The target is human IgGFc-binding protein (FCGBP).

Target sequence: AECQAWGDPHYVTLDGHRFNFQGTCEYLLSAPCHGPPLGAENFTVTVANEHRGSQAVSYTRSVTLQIYNHSLTLSARWPRKLQVDGVFVTLPFQLDSLLHAHLSGADVVVTTTSGLSLAFDGDSFVRLRVPAAYAGSLCGLCGNYNQDPADDLKAVGGKPAGWQVGGAQGCGECVSKPCPSPCT

Starting nanobody, numbered sequentially along its chain: QVQLVESGGALVQPGGSLRLSCAASGFTFSDYYMRWYRQAPGKEREWVAFINPSGDYTKYEDSVKGRFTISRDDARNTVYLQMNSLKPEDTAVYYCAKEEWYEGEDHWGQGTQVTVSS

All structures and binding outcomes here are computed predictions, not measurements.

Problem: Round 1 puts arginine in place of Asn52 and aspartate in place of Pro53, two binder CDR2 residues with no stable target contact. Would this variant bind better or worse than the starting design?

Solution: Neither; the prediction is about the same, so the start remains the running best. Arg52 hydrogen-bonds to target Gln4 and rests against Trp6 and Phe125, but repulsion from target Arg18 and lost salt bridges elsewhere may cancel the gain.

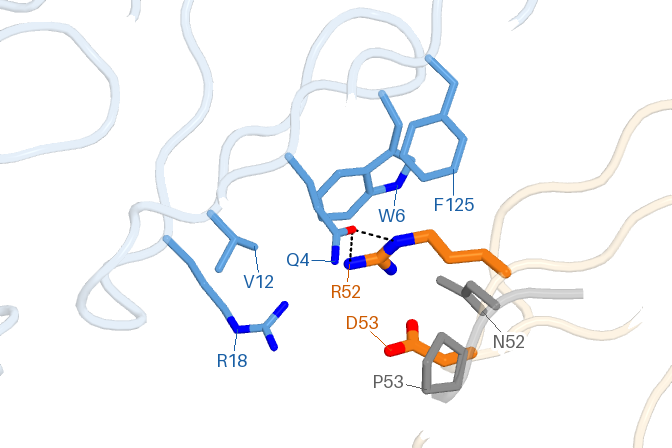
Arg52 and Asp53 (orange) replace the old side chains (gray) near target Gln4, Trp6, Arg18 and Phe125 (blue). Only one of the repeated predictions is pictured each time, with dashes for its possible hydrogen bonds; the discussion ignores those that don't recur across predictions.

Problem: Binder Glu99 forms salt bridges with target Arg127 and Arg129, near the like-charged Asp107. Would aspartate in its place hurt binding?

Solution: Yes, it is predicted to hurt. Asp99 pairs only with target Arg127. The charge is unchanged, but the shorter side chain probably cannot reach both arginines.

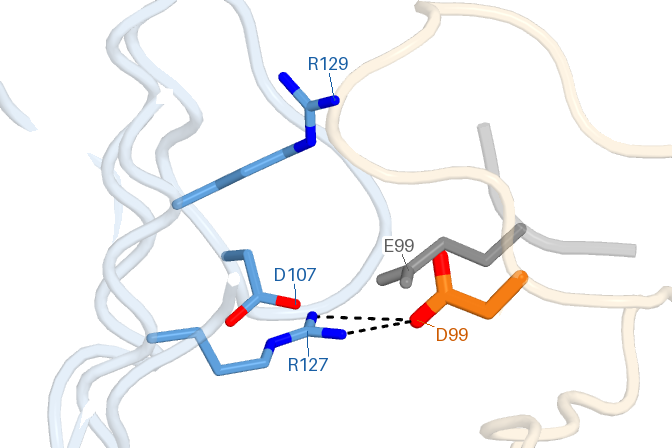
Aspartate in place of Glu99, with target Asp107, Arg127 and Arg129.

Problem: Binder Asp56 lies against target Trp6, while binder Glu103 has no steady partner. Is the interaction likely to be reinforced by glutamate in place of Asp56 and threonine in place of Glu103?

Solution: No, it is predicted to be severely undermined. Glu56 stays against target Trp6 and adds a salt bridge to Arg18, while Thr103 grazes target His102. These contacts do not explain the drop.

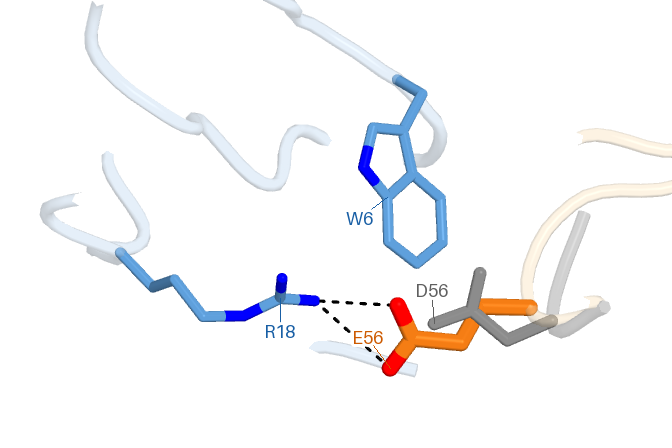
Glutamate in place of Asp56, with target Trp6 and Arg18.

Problem: Round 4 puts methionine in place of Asn52, serine in place of Pro53 and glutamate in place of Asp56. Of the old residues, only Asp56 steadily touches the target, at Trp6. What does this do to affinity?

Solution: It raises predicted affinity, and the variant becomes the running best. Met52 nestles against target Trp6 and Phe125, and Glu56 again pairs with target Arg18. A flexible, nonpolar methionine plausibly suits those aromatic rings, though no mutation is isolated here.

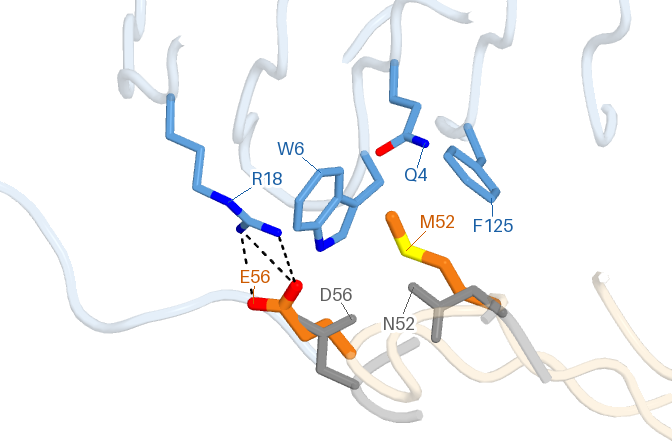
Methionine in place of Asn52 and glutamate in place of Asp56, with target Trp6, Arg18 and Phe125.

Problem: Binder Phe50 leans on target Phe125 and Arg127; binder Ser53 has no lasting contact. Does valine in place of Phe50, with aspartate in place of Ser53, sacrifice binding strength?

Solution: Yes, a great deal of predicted strength is sacrificed. Neither new residue engages the target, and binder Tyr33 loses its hydrogen bonds to target Glu2 and Gln4. These losses may matter in this setting, but the cause cannot be pinned to either mutation.

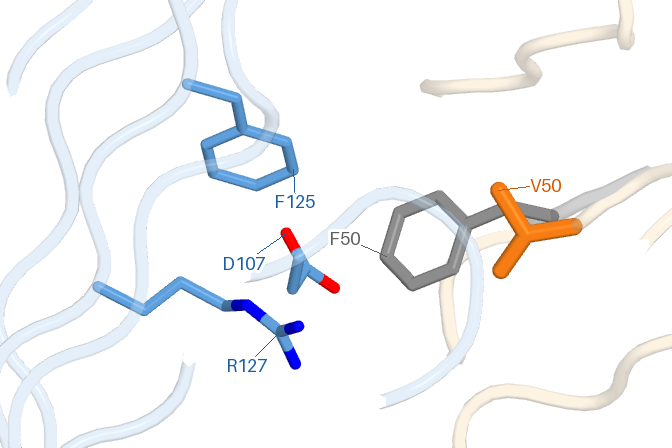
Valine in place of Phe50, with target Asp107, Phe125 and Arg127.

Problem: Round 6 puts serine in place of Phe50, aspartate in place of both Ser53 and Glu56, and tryptophan in place of Tyr57. On the target, Phe125 and Arg127 meet binder Phe50; Trp6 and Arg18 meet Glu56; and Trp6, Asp121 and Phe125 meet Tyr57. Would this variant bind better or worse than the running best?

Solution: Better, by prediction, and all four mutations carry forward. Trp57 rests on target Phe125, while positions 50, 53 and 56 make no steady contact. Binder Lys59, Glu100 and Asp106 pick up target Asp121, His102 and Ser104, respectively. The Phe50 and Tyr33 contacts lost in round 5 vanish here too, so they are not essential. The larger ring at 57 or a shifted fit may compensate.

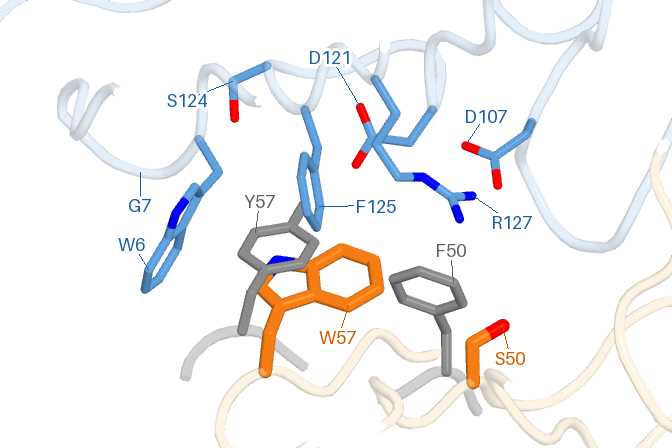
Tryptophan in place of Tyr57 and serine in place of Phe50, with target Trp6, Asp121, Phe125 and Arg127.

Problem: Binder Met52 now only brushes target Gln4, binder Asp56 is unpartnered, and Trp57 meets target Phe125. Is the interaction likely to be reinforced by tyrosine in place of both Met52 and Trp57, plus glutamate in place of Asp56?

Solution: No, it is predicted to weaken slightly. Tyr52 and Tyr57 hydrogen-bond to target Asp107 and Asp121, respectively, and Glu56 skims target Trp6. Binder Glu99 loses its salt bridge to target Arg129, which may help offset those gains.

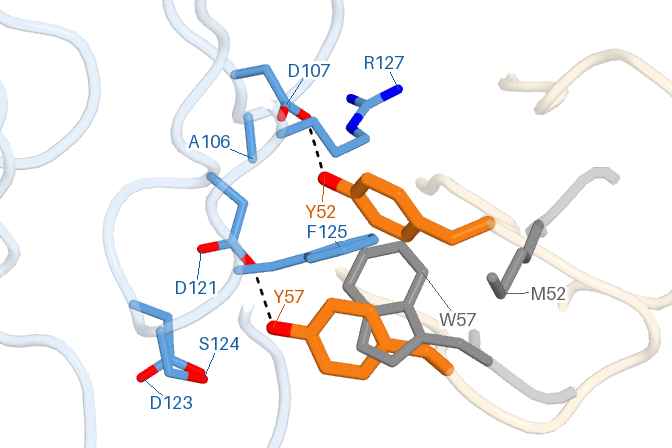
Tyrosine in place of Met52 and Trp57, with target Asp107, Asp121, Phe125 and Arg127.

Problem: Binder Asp53 has no stable contact, and the backbone of Glu100 hydrogen-bonds to target His102. What do proline in place of Asp53 and aspartate in place of Glu100 do to affinity?

Solution: They reduce computed affinity. Asp100 keeps the backbone bond and Pro53 gains no partner, so the contacts leave the loss unexplained.

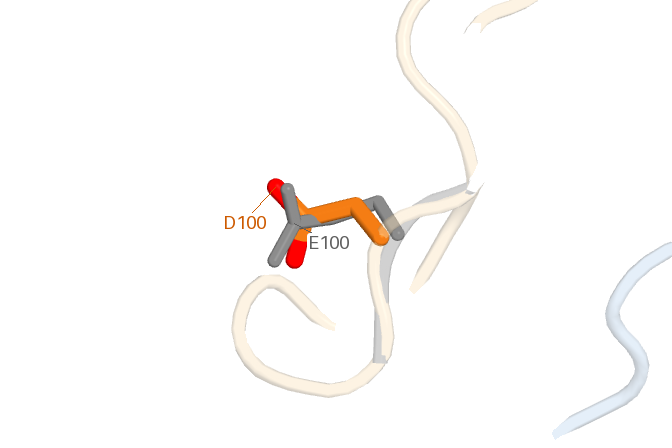
Aspartate in place of Glu100, with no target residue near enough to draw.

Problem: Binder Trp57 sits against target Phe125, and Gly104 lightly touches target His100 and His102. Does tyrosine in place of Trp57, with asparagine in place of Gly104, sacrifice binding strength?

Solution: No, predicted strength is preserved, and the running best stands. Tyr57 hydrogen-bonds to target Asp121 and Asn104 to target His100. Binder Lys59 and Glu99 each lose a salt bridge, perhaps making an even trade.

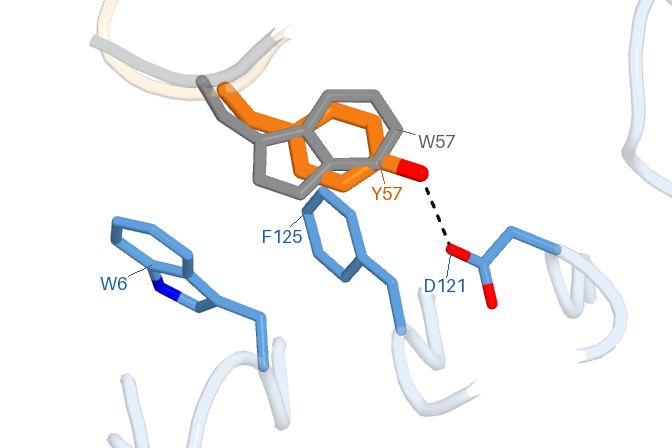
Tyrosine in place of Trp57, with target Trp6, Asp121 and Phe125.

Problem: Round 10 puts glutamate in place of both Tyr32 and Asp56, phenylalanine in place of Tyr33, threonine in place of Ser50 and serine in place of Asp53. Of these, only Tyr33 steadily contacts the target, at Phe125 and Arg127. Would the variant bind better or worse?

Solution: Better, as modelled, making it the running best. Phe33 keeps both contacts, binder Met52, Glu56 and Trp57 gather around target Trp6, and Met52 regains target Phe125. Positions 32, 50 and 53 stay unengaged. Fuller coverage of the aromatic patch is a likely reason, with the credit belonging to the whole set.

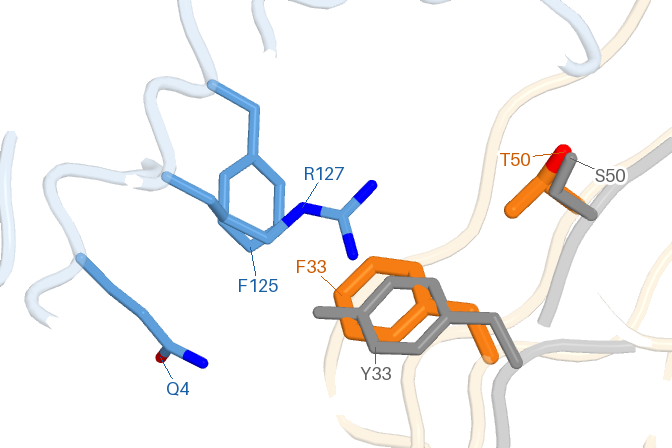
Phenylalanine in place of Tyr33 and threonine in place of Ser50, with target Gln4, Phe125 and Arg127.

Problem: Binder Phe33 touches target Phe125 and Arg127, while Trp57 spans target Trp6, Asp121 and Phe125. Would tyrosine in place of both hurt binding?

Solution: No, no real effect is predicted, and neither mutation is kept. Tyr33 makes the same contacts, suggesting its hydroxyl adds little here. Tyr57 gives up target Trp6 but hydrogen-bonds to Asp121, and binder Lys59 switches its salt bridge to target Asp123, possibly compensating.

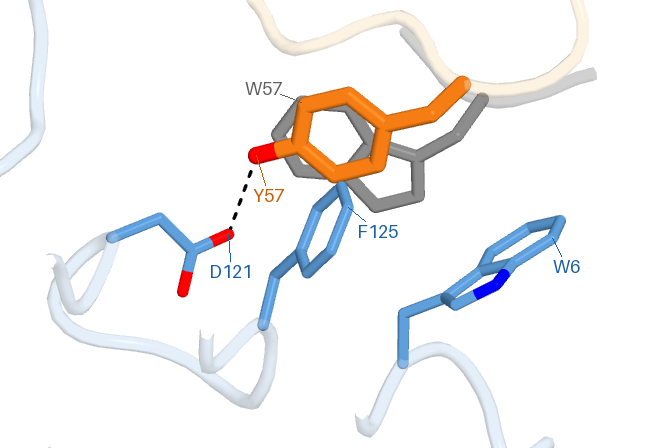
Tyrosine in place of Trp57, beside target Trp6, Asp121 and Phe125.

Problem: Binder Gly104 only just reaches target His100 and His102. Is the interaction likely to be reinforced by tyrosine in its place?

Solution: No, it is expected to stay much as it is, and glycine remains. Tyr104 lies against target Pro92 and His100 and hydrogen-bonds to Gln94. These extra contacts bring no clear gain, perhaps because they barely repay the cost of ordering a large side chain.

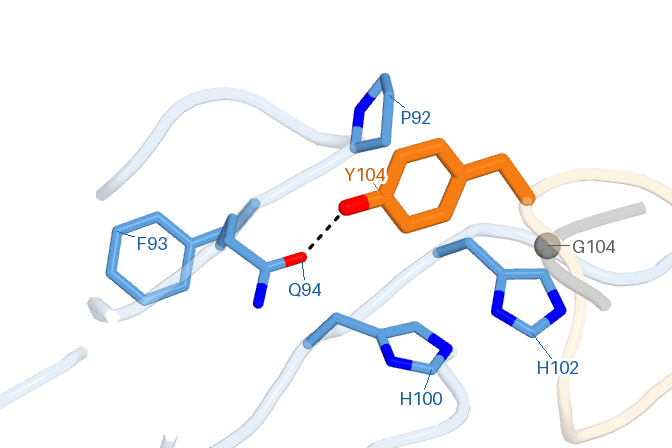
Tyrosine in place of Gly104, with target Pro92, Gln94, His100 and His102.

Problem: Binder Trp57 covers target Trp6, Asp121 and Phe125. What does tyrosine in its place, with no other mutation, do to affinity?

Solution: It reduces predicted affinity slightly. Tyr57 keeps target Phe125 and hydrogen-bonds to Asp121, but loses Trp6, while binder Lys59 loses its salt bridge to Asp121. This isolated mutation suggests a modest advantage for tryptophan's broader ring.

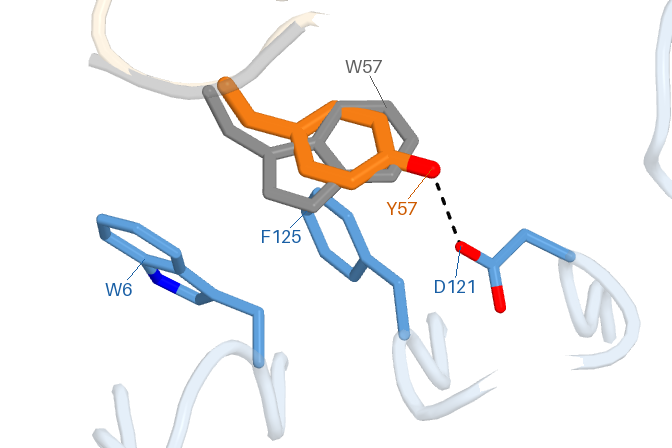
Tyrosine in place of Trp57, near target Trp6, Asp121 and Phe125.

Problem: Binder Phe33 and Trp57 share target Phe125, and the Glu100 backbone bonds to target His102. Does tyrosine in place of both Phe33 and Trp57, with valine in place of Glu100, sacrifice binding strength?

Solution: Yes, a little predicted strength is lost. Tyr33 keeps its position's contacts, and Val100 keeps the bond, which needs no particular side chain. Binder positions 52 and 57 let go of target Trp6, and Lys59 loses its salt bridge without a replacement, which may explain the dip.

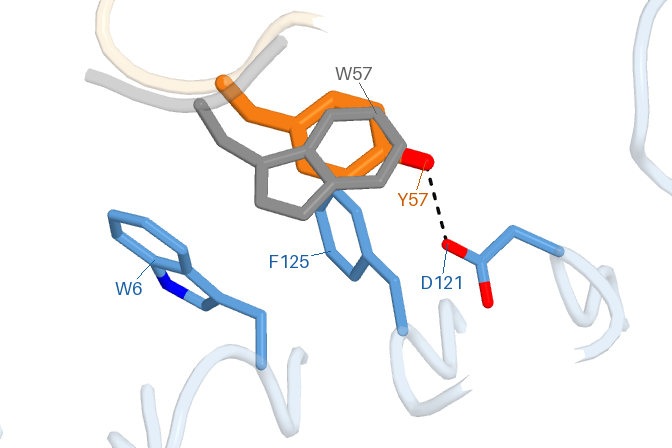
Tyrosine in place of Trp57, shown with target Trp6, Asp121 and Phe125.

Problem: Binder Phe33 meets target Phe125 and Arg127, Lys59 pairs with target Asp121, and Trp101 lies across target Val109, Ser117, Leu118, Ala119, Arg127 and Arg129. Would binding be better or worse with glutamate in place of Phe33, histidine in place of Lys59 and valine in place of Trp101?

Solution: Far worse, by prediction. The modelled placement is too uncertain to assign new contacts. Removing two aromatic rings and a salt-bridging lysine probably strips away important anchors, though their shares cannot be separated.

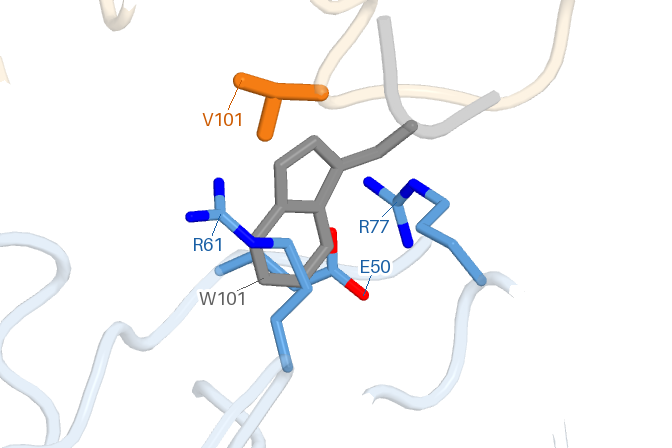
Valine in place of Trp101, with the old binder overlaid on the new pose near target Glu50, Arg61 and Arg77.

The overall best is the round 10 design, which has a confidently modelled interface and is predicted to bind far better than the start. It carries Glu32, Phe33, Thr50, Met52, Ser53, Glu56 and Trp57.

Final sequence: QVQLVESGGALVQPGGSLRLSCAASGFTFSDEFMRWYRQAPGKEREWVATIMSSGEWTKYEDSVKGRFTISRDDARNTVYLQMNSLKPEDTAVYYCAKEEWYEGEDHWGQGTQVTVSS

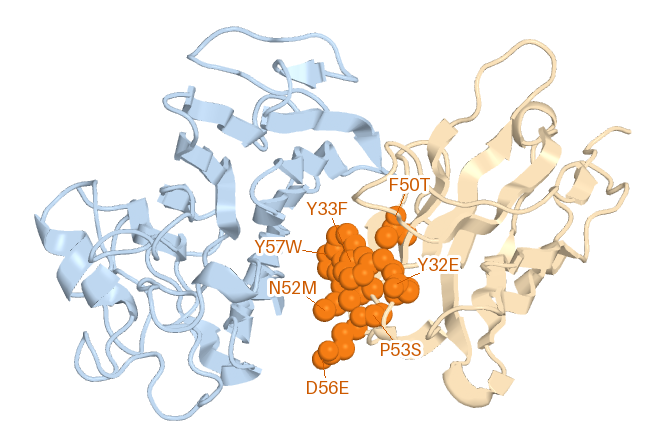
The final complex, with the target pale blue, the binder pale orange and side chains that differ from the start as orange spheres.

The predictions favor a binder that covers target Trp6 and Phe125 with nonpolar surface: an aromatic ring at 33, methionine at 52 and tryptophan, narrowly over tyrosine, at 57. In CDR3, they favor glutamate at 99, long enough to reach target Arg127 and Arg129, beside the broad ring of Trp101, although that ring is never tested alone. The best design also retains salt bridges from binder Arg35 to target Asp107 and from Lys59 to target Asp121.

The predictions argue against shortening Glu99 or replacing Phe33, Lys59 and Trp101 together. Binder position 50 calls for care: serine and threonine appear in improved designs, but valine appears in a much poorer one, as does threonine at 103. Extra contacts from position 104 bring no clear predicted benefit.